Student: What surface does the binder cover on this target, a DUF4332 domain-containing protein from Bacteroidota?

The target sequence is: MTGKTTIQEVLLFPQMKPENVQKKDSAERYTEIGVPTEWVEPLQKLGYDMVDKLKGLNPNKLHQDLCGYNKKNKLGLANPTKEMVEQWCLDPWD

The starting 88-residue minibinder is: SPFILDAVRERAIAMGRVNPEVFYMIRNLYRYIKRNRSSLSFDGSRDYLLRLYLEYSRKHPQYAEAYEREYREMIDLLRRLFARMLNQ

Computed backbone of the complex, before any changes:
């Protein structure tokens, strides 16, 4: 009956916040290129957790996936237009 | 003028952080200014920005109030930038 963790053991191995070990871009990285705030989490959940992963995607496919995510998860958002999604897949300053 | 182009890009980035819906309206003004550097004027830039405001408000009416506010802010910004350009 000696499995009690002492305070000293906890202090030797401080717990990292889960967010600190996740390699994903901040929401600001997405909104800086015109992604509406409400679409940042859906994009990341669909696997595009770095803004650079949006570059060169098929925008029609991404648009379909976002609209499907909106419906499946009952987010109640106005869907982005295909035109908006096309822009997220490009470098805005070229 | 490179400082006008830089200022418009910085505005687009800043507004993307707060009001992402207006980002592409501002970015398309950036593209106009970049394309027309050799003949750039306040009047031409103002007229093009009006066209962008009307087009974005039509295409995305759910954001029309945001487009109107940014249109007004961008007019004031353009006035300041072109006044600086003429004083150089």
């Amino acid at each position: 009956m000696t499995g009690k963790t002492t305070i000293q053991e906890v202090l030797l191995f401080p717990q990292m916040k889960p967010e600190n070990v996740q390699k994903k871009d901040s929401a600001e990285r997405y909104t800086e290129i015109g992604v509406p705030t409400e679409w940042v989490e859906p994009l990341q959940k669909l696997g595009y957790d770095m803004v650079d992963k949006l570059k060169g995607l098929n925008p029609n496919k991404l648009h379909q996936d976002l609209c499907g995510y909106n419906k499946k998860n009952k987010l109640g958002l106005a869907n982005p237009t295909k035109e908006m999604v096309e822009q997220w897949c490009l470098d805005p300053w070229d | 003028s490179p400082f006008i182009l830089d200022a418009v890009r910085e505005r687009a980035i800043a507004m993307g952080r707060v009001n992402p819906e207006v980002f592409y309206m501002i970015r398309n003004l950036y593209r106009y200014i970049k394309r027309n550097r050799s003949s750039l004027s306040f009047d031409g830039s103002r007229d093009y920005l009006l066209r962008l405001y009307l087009e974005y408000s039509r295409k995305h009416p759910q954001y029309a109030e945001a487009y109107e506010r940014e249109y007004r802010e961008m007019i004031d910004l353009l006035r300041r930038l072109f006044a600086r350009m003429l004083n150089q």

Tutor: It covers a patch formed mainly by two stretches where helix runs into loop, around target Glu32 and Trp93. The patch offers acidic side chains, exposed backbone and an aromatic ring, and the binder meets it mostly with helices 1 and 2. Every structure and outcome here reflects a computational prediction, not a laboratory measurement.

Student: How does the first step, p.Tyr24Leu with p.Tyr30Asn in the binder, fare?

Tutor: It scores below the start, which remains the parent sequence, the best design so far. On helix 2, Tyr24 hydrogen-bonds to the backbone of target Ile33 and lies against Gly34, Gln87 and Trp88, while binder Tyr30 touches target Trp93. The variant cannot be placed reliably. Losing aromatic surface may hurt, but neither mutation is isolated.

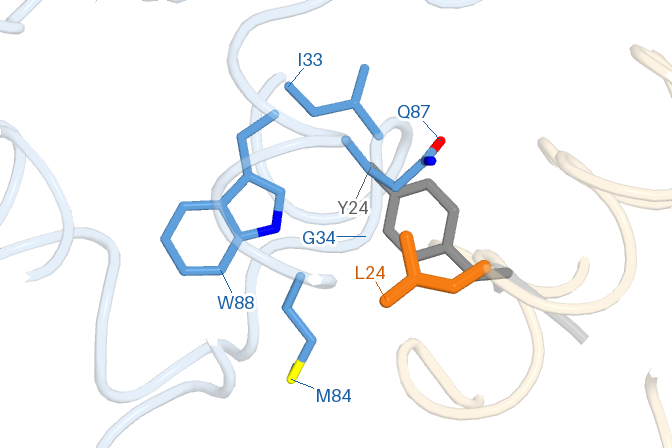
Binder p.Tyr24Leu, old side chain gray and new orange, with target Ile33, Gly34, Gln87 and Trp88 in blue. Only one of the repeated predictions is pictured each time, with dashes for its possible hydrogen bonds; the description keeps to bonds found in a majority of the models.

Student: What about p.Arg17Ser with p.Arg31Leu?

Tutor: That pair comes out behind in the prediction. Arg17, on helix 1, forms a salt bridge with target Glu32, and binder Arg31, on helix 2, grazes target Asp91, Pro92 and Asp94. No dependable binding arrangement emerges, plausibly because positive charges disappear beside acidic residues.

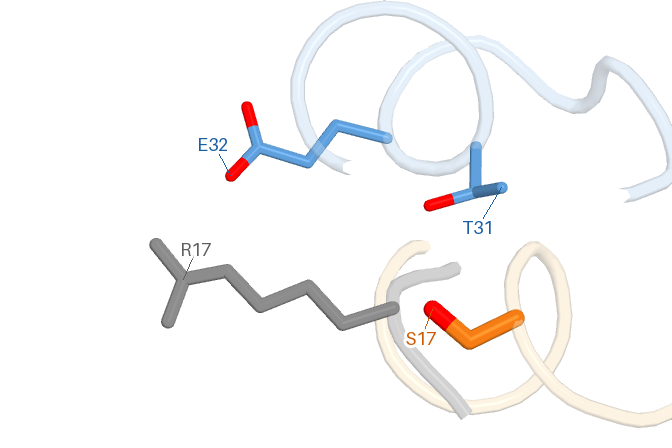
Binder p.Arg17Ser beside target Thr31 and Glu32.

Student: And p.Tyr30Phe with p.His60Arg?

Tutor: It scores about level, so the parent sequence stays. Phe30 rests on target Trp93 as tyrosine does, suggesting the hydroxyl is dispensable. In a binder loop, His60 lies against target Thr81 and Met84, whereas arginine only brushes Met84.

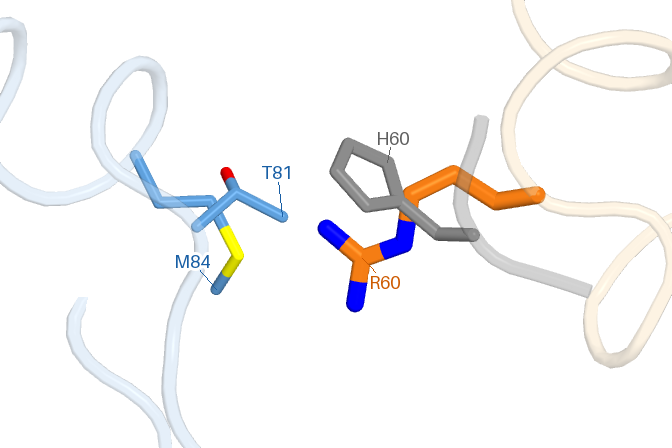
Binder p.His60Arg with target Thr81 and Met84.

Student: What does p.Ile13Lys do?

Tutor: Predicted affinity is much higher, and this becomes the parent sequence. On helix 1, lysine touches target Glu32 and Trp93 just as isoleucine does, probably preserving the packing while bringing positive charge near the glutamate. Elsewhere, binder Arg31 gains hydrogen bonds to the backbone of target Pro92 and Asp94, although binder Lys59 loses its salt bridge to target Glu83.

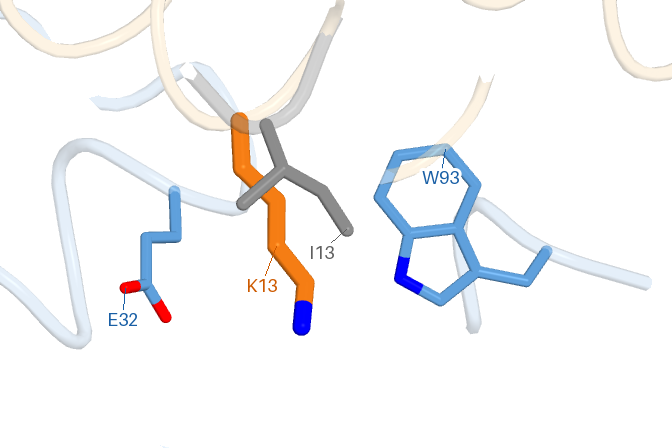
Binder p.Ile13Lys with target Glu32 and Trp93.

Student: How about p.Lys13Met with p.Arg17Asn?

Tutor: This step falls far behind in the prediction. In the parent sequence, Lys13 touches target Glu32, and binder Arg17 forms salt bridges with target Glu28 and Glu32. Both replacements are neutral, which may explain why the variant finds no convincing position.

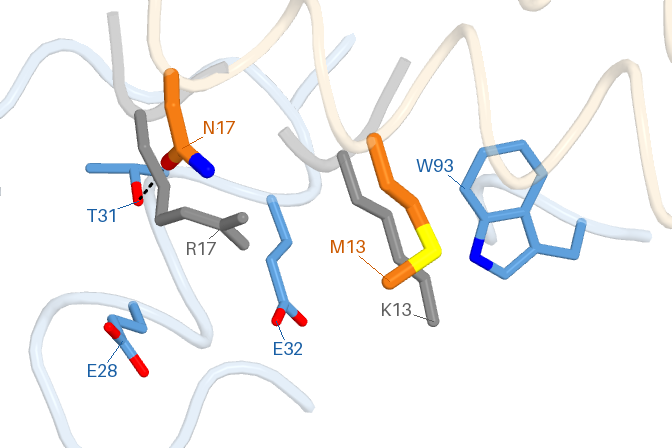
Binder p.Lys13Met and p.Arg17Asn near target Glu28, Glu32 and Trp93.

Student: And p.Lys13Arg?

Tutor: It scores below the parent sequence. Arginine keeps both the charge and the packing against target Glu32 and Trp93, so the contacts do not explain the drop. Perhaps its broad, flat tip fits less comfortably than lysine's small amine.

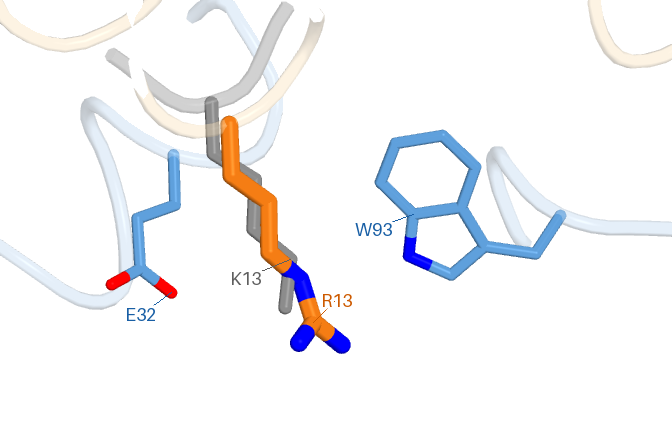
Binder p.Lys13Arg beside target Glu32 and Trp93.

Student: What happens with p.Arg17Ile?

Tutor: It is computed to be strongly unfavorable. A short, branched hydrocarbon cannot replace the salt bridges to target Glu28 and Glu32, and the binder's placement becomes uncertain. Since this mutation comes alone, it shows that Arg17 itself matters to the prediction.

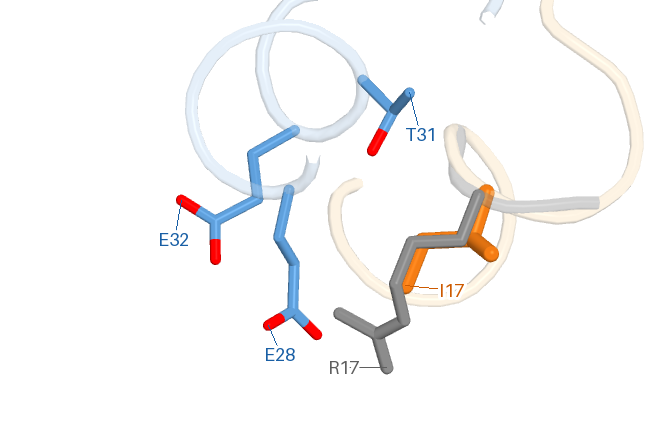
Binder p.Arg17Ile with target Glu28, Thr31 and Glu32.

Student: What about p.Arg9Lys with p.Glu70Gln?

Tutor: The pair scores above the parent sequence, and both are carried forward. Lys9, on helix 1, leans on target Trp93 as arginine does. Binder position 70, on helix 4, has no lasting contact with the target either way. Removing a negative charge might suit this acidic patch, but the contacts reveal neither the cause nor which mutation helps.

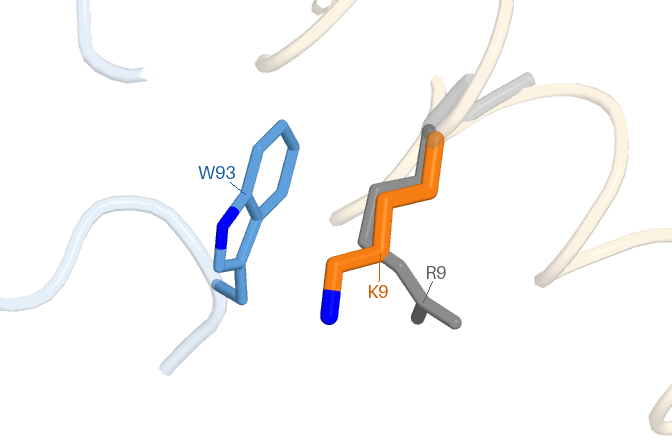
Binder p.Arg9Lys next to target Trp93.

Student: And p.Val18Thr with p.Val22Leu?

Tutor: They come out ahead in the prediction and join the parent sequence. Neither position, on helices 1 and 2 respectively, steadily touches the target before or after. However, binder Arg17 gains packing against target Glu28 and Glu32 and recovers a salt bridge to Glu32. The effect may be indirect, through how the helices settle together.

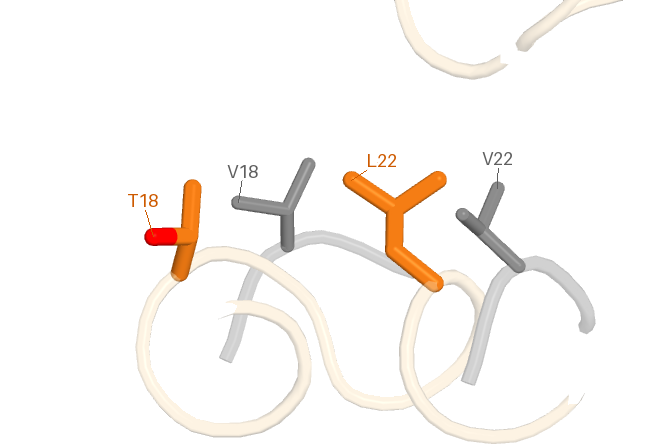
Binder p.Val18Thr and p.Val22Leu, with no target residue close enough to draw.

Student: How does p.Tyr24Trp with p.Arg27Asn do?

Tutor: Predicted affinity is much lower. In the parent sequence, Tyr24 hydrogen-bonds to target Trp88 and the Gly34 backbone; tryptophan packs there but makes neither bond. Also on helix 2, Arg27 hydrogen-bonds to target Gln87 and lies across Pro92 and Trp93, while the shorter asparagine only bonds to the Pro92 backbone. Either loss could be responsible.

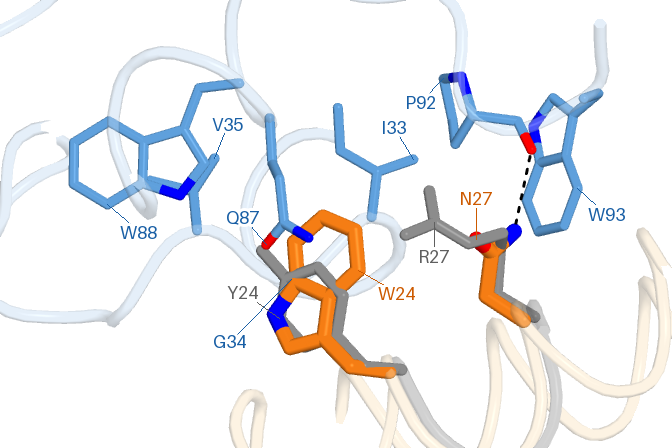
Binder p.Tyr24Trp and p.Arg27Asn with target Gly34, Gln87, Trp88, Pro92 and Trp93.

Student: What about p.Phe23Tyr?

Tutor: It scores far below the parent sequence. Phe23, on helix 2, spans both target stretches, touching Glu32, Ile33, Gly34, Pro92 and Trp93. With tyrosine, no trustworthy complex emerges. The added hydroxyl probably lacks room or a bonding partner.

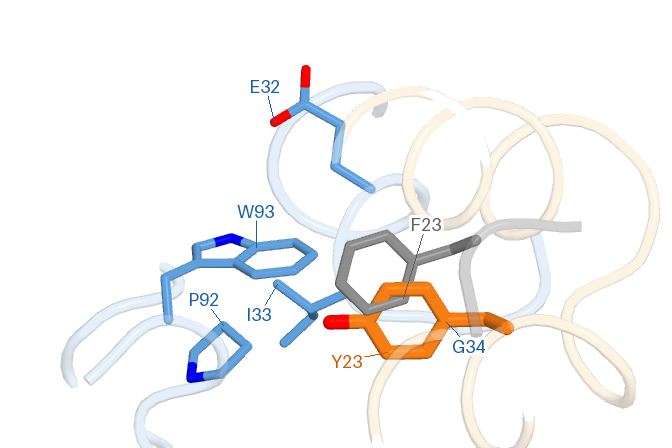
Binder p.Phe23Tyr among target Glu32, Ile33, Gly34, Pro92 and Trp93.

Student: And p.Arg31Tyr with p.Lys34Arg?

Tutor: Together they are computed to be very unfavorable. From helix 2, Arg31 hydrogen-bonds to the target backbone at Asp91, Pro92 and Asp94, and binder Lys34 does so at Trp93. The variant's arrangement is unresolved. Tyrosine seems unlikely to replace arginine's multiple donors, though the mutation at 34 may contribute too.

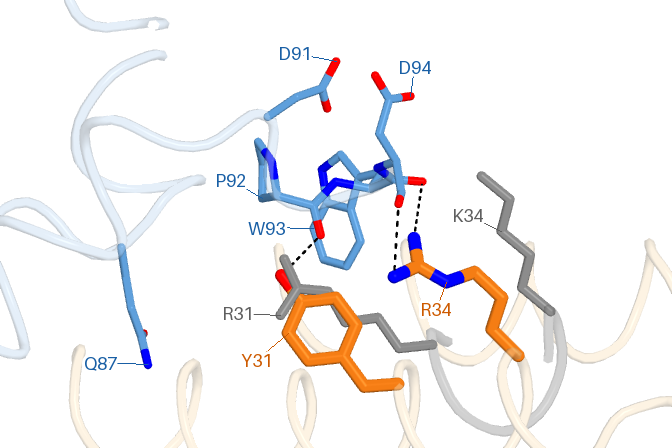
Binder p.Arg31Tyr and p.Lys34Arg near target Asp91, Pro92, Trp93 and Asp94.

Student: What comes of p.Gly16Leu with p.Tyr24His?

Tutor: The prediction puts them far behind. Gly16, on helix 1, skims target Thr31 and Glu32, so leucine may crowd them. Histidine may not reach tyrosine's partners, target Gly34 and Trp88. Without a reliable structure for the variant, both ideas remain inferences.

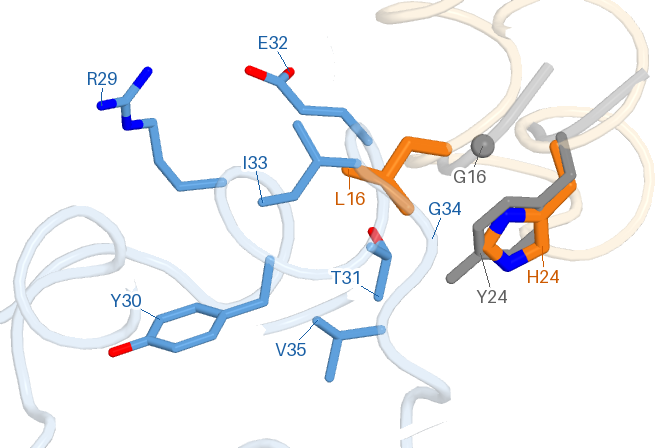
Binder p.Tyr24His and p.Gly16Leu, laid onto the parent sequence's pose, with target Thr31, Glu32, Ile33 and Gly34.

Student: How about p.Lys9Asn?

Tutor: Predicted affinity is sharply lower. Lysine, like arginine before it, has a long chain to lay against target Trp93. Asparagine is short and polar, so it probably cannot cover the ring, and the binder has no clear placement.

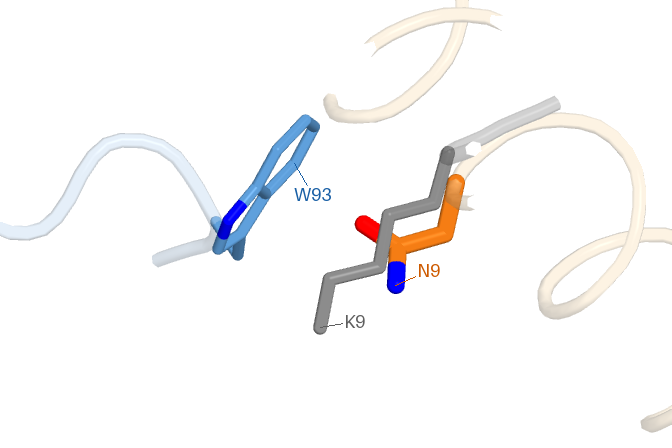
Binder p.Lys9Asn, overlaid on the parent sequence's pose, beside target Trp93.

Student: And p.Ala12Ser with p.Phe23Leu?

Tutor: This step scores far below the parent sequence. Ala12, on helix 1, sets its methyl group against target Trp93, and serine would add polarity there. Leucine lacks the flat ring with which binder Phe23 joins the two target stretches. The modelled complex is too uncertain to say which matters more.

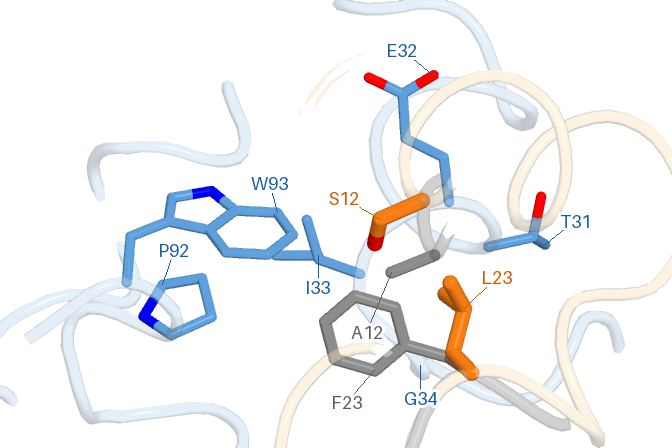
Binder p.Phe23Leu and p.Ala12Ser, laid onto the parent sequence's pose, with target Glu32, Ile33, Pro92 and Trp93.

Student: What about p.Lys9Ile with p.Pro20Ile?

Tutor: The pair is computed to be highly unfavorable. Pro20, early in helix 2, nestles against target Thr31, Gly34, Val35 and Pro36, while binder Lys9 rests on target Trp93. Branched isoleucine may fit either spot poorly, but no firm arrangement emerges to show it.

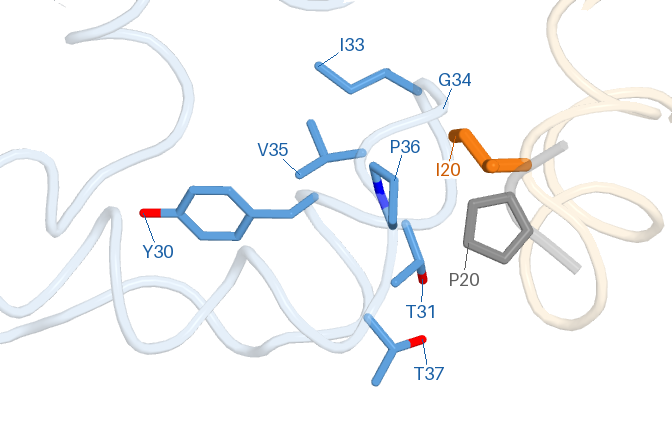
Binder p.Pro20Ile, overlaid on the parent sequence's pose, with target Thr31, Gly34, Val35 and Pro36.

Student: And p.Arg17Pro with p.Tyr30Phe?

Tutor: They come out far behind in the prediction. Pro17 touches only target Thr31, giving up the salt bridges to Glu28 and Glu32, and proline may also distort helix 1. Binder Phe30 still meets target Trp93 and appears earlier in a level step, so proline is the likelier cause.

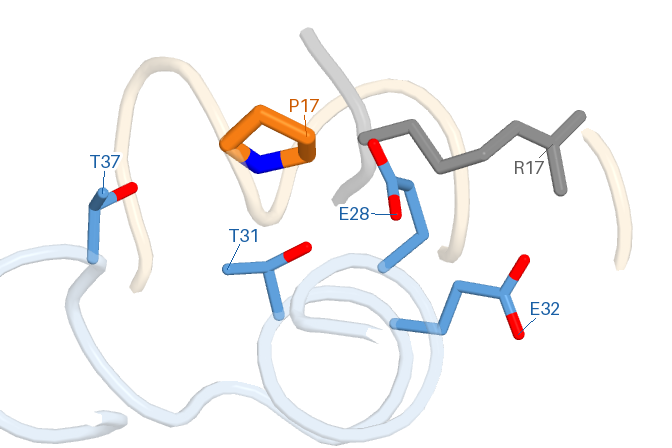
Binder p.Arg17Pro near target Glu28, Thr31, Glu32 and Thr37.

Student: Which design is best overall?

Tutor: The one carrying p.Arg9Lys, p.Ile13Lys, p.Val18Thr, p.Val22Leu and p.Glu70Gln. It scores far above the start, and its interface is predicted with confidence.

Its sequence is: SPFILDAVKERAKAMGRTNPELFYMIRNLYRYIKRNRSSLSFDGSRDYLLRLYLEYSRKHPQYAEAYERQYREMIDLLRRLFARMLNQ

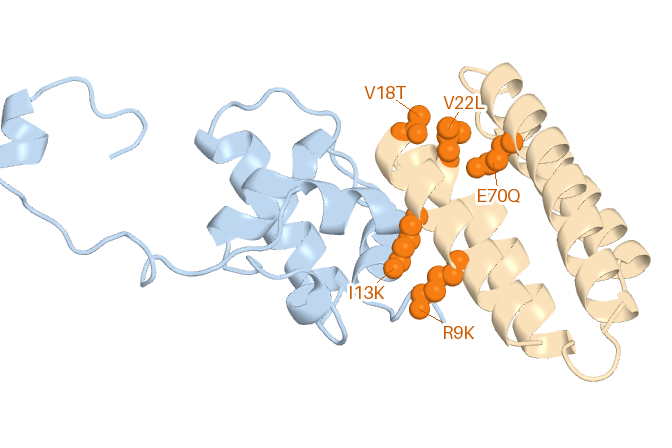
The final complex, target pale blue and binder pale orange, with side chains that differ from the start as orange spheres.

Student: So what does this target want from a binder?

Tutor: The predictions favor long, positive side chains beside target Glu28 and Glu32: arginine at binder position 17, and lysine over isoleucine or arginine at 13. Around target Trp93, they favor close packing from binder Lys9, Ala12, Lys13 and a ring at 30, where tyrosine and phenylalanine look similar.

On helix 2, the favored design has Pro20 against the target loop, Phe23 spanning the patch, and Tyr24, Arg27, Arg31 and Lys34 supplying hydrogen bonds, many to target backbone. Several of these are changed only in pairs, so their individual weight is uncertain, as is that of binder Thr18, Leu22 and Gln70 outside the contact surface.

The predictions argue against stripping positive charge from the binding face, shortening residue 9 to asparagine, adding a hydroxyl to Phe23, or trading hydrogen-bonding side chains for bulk alone.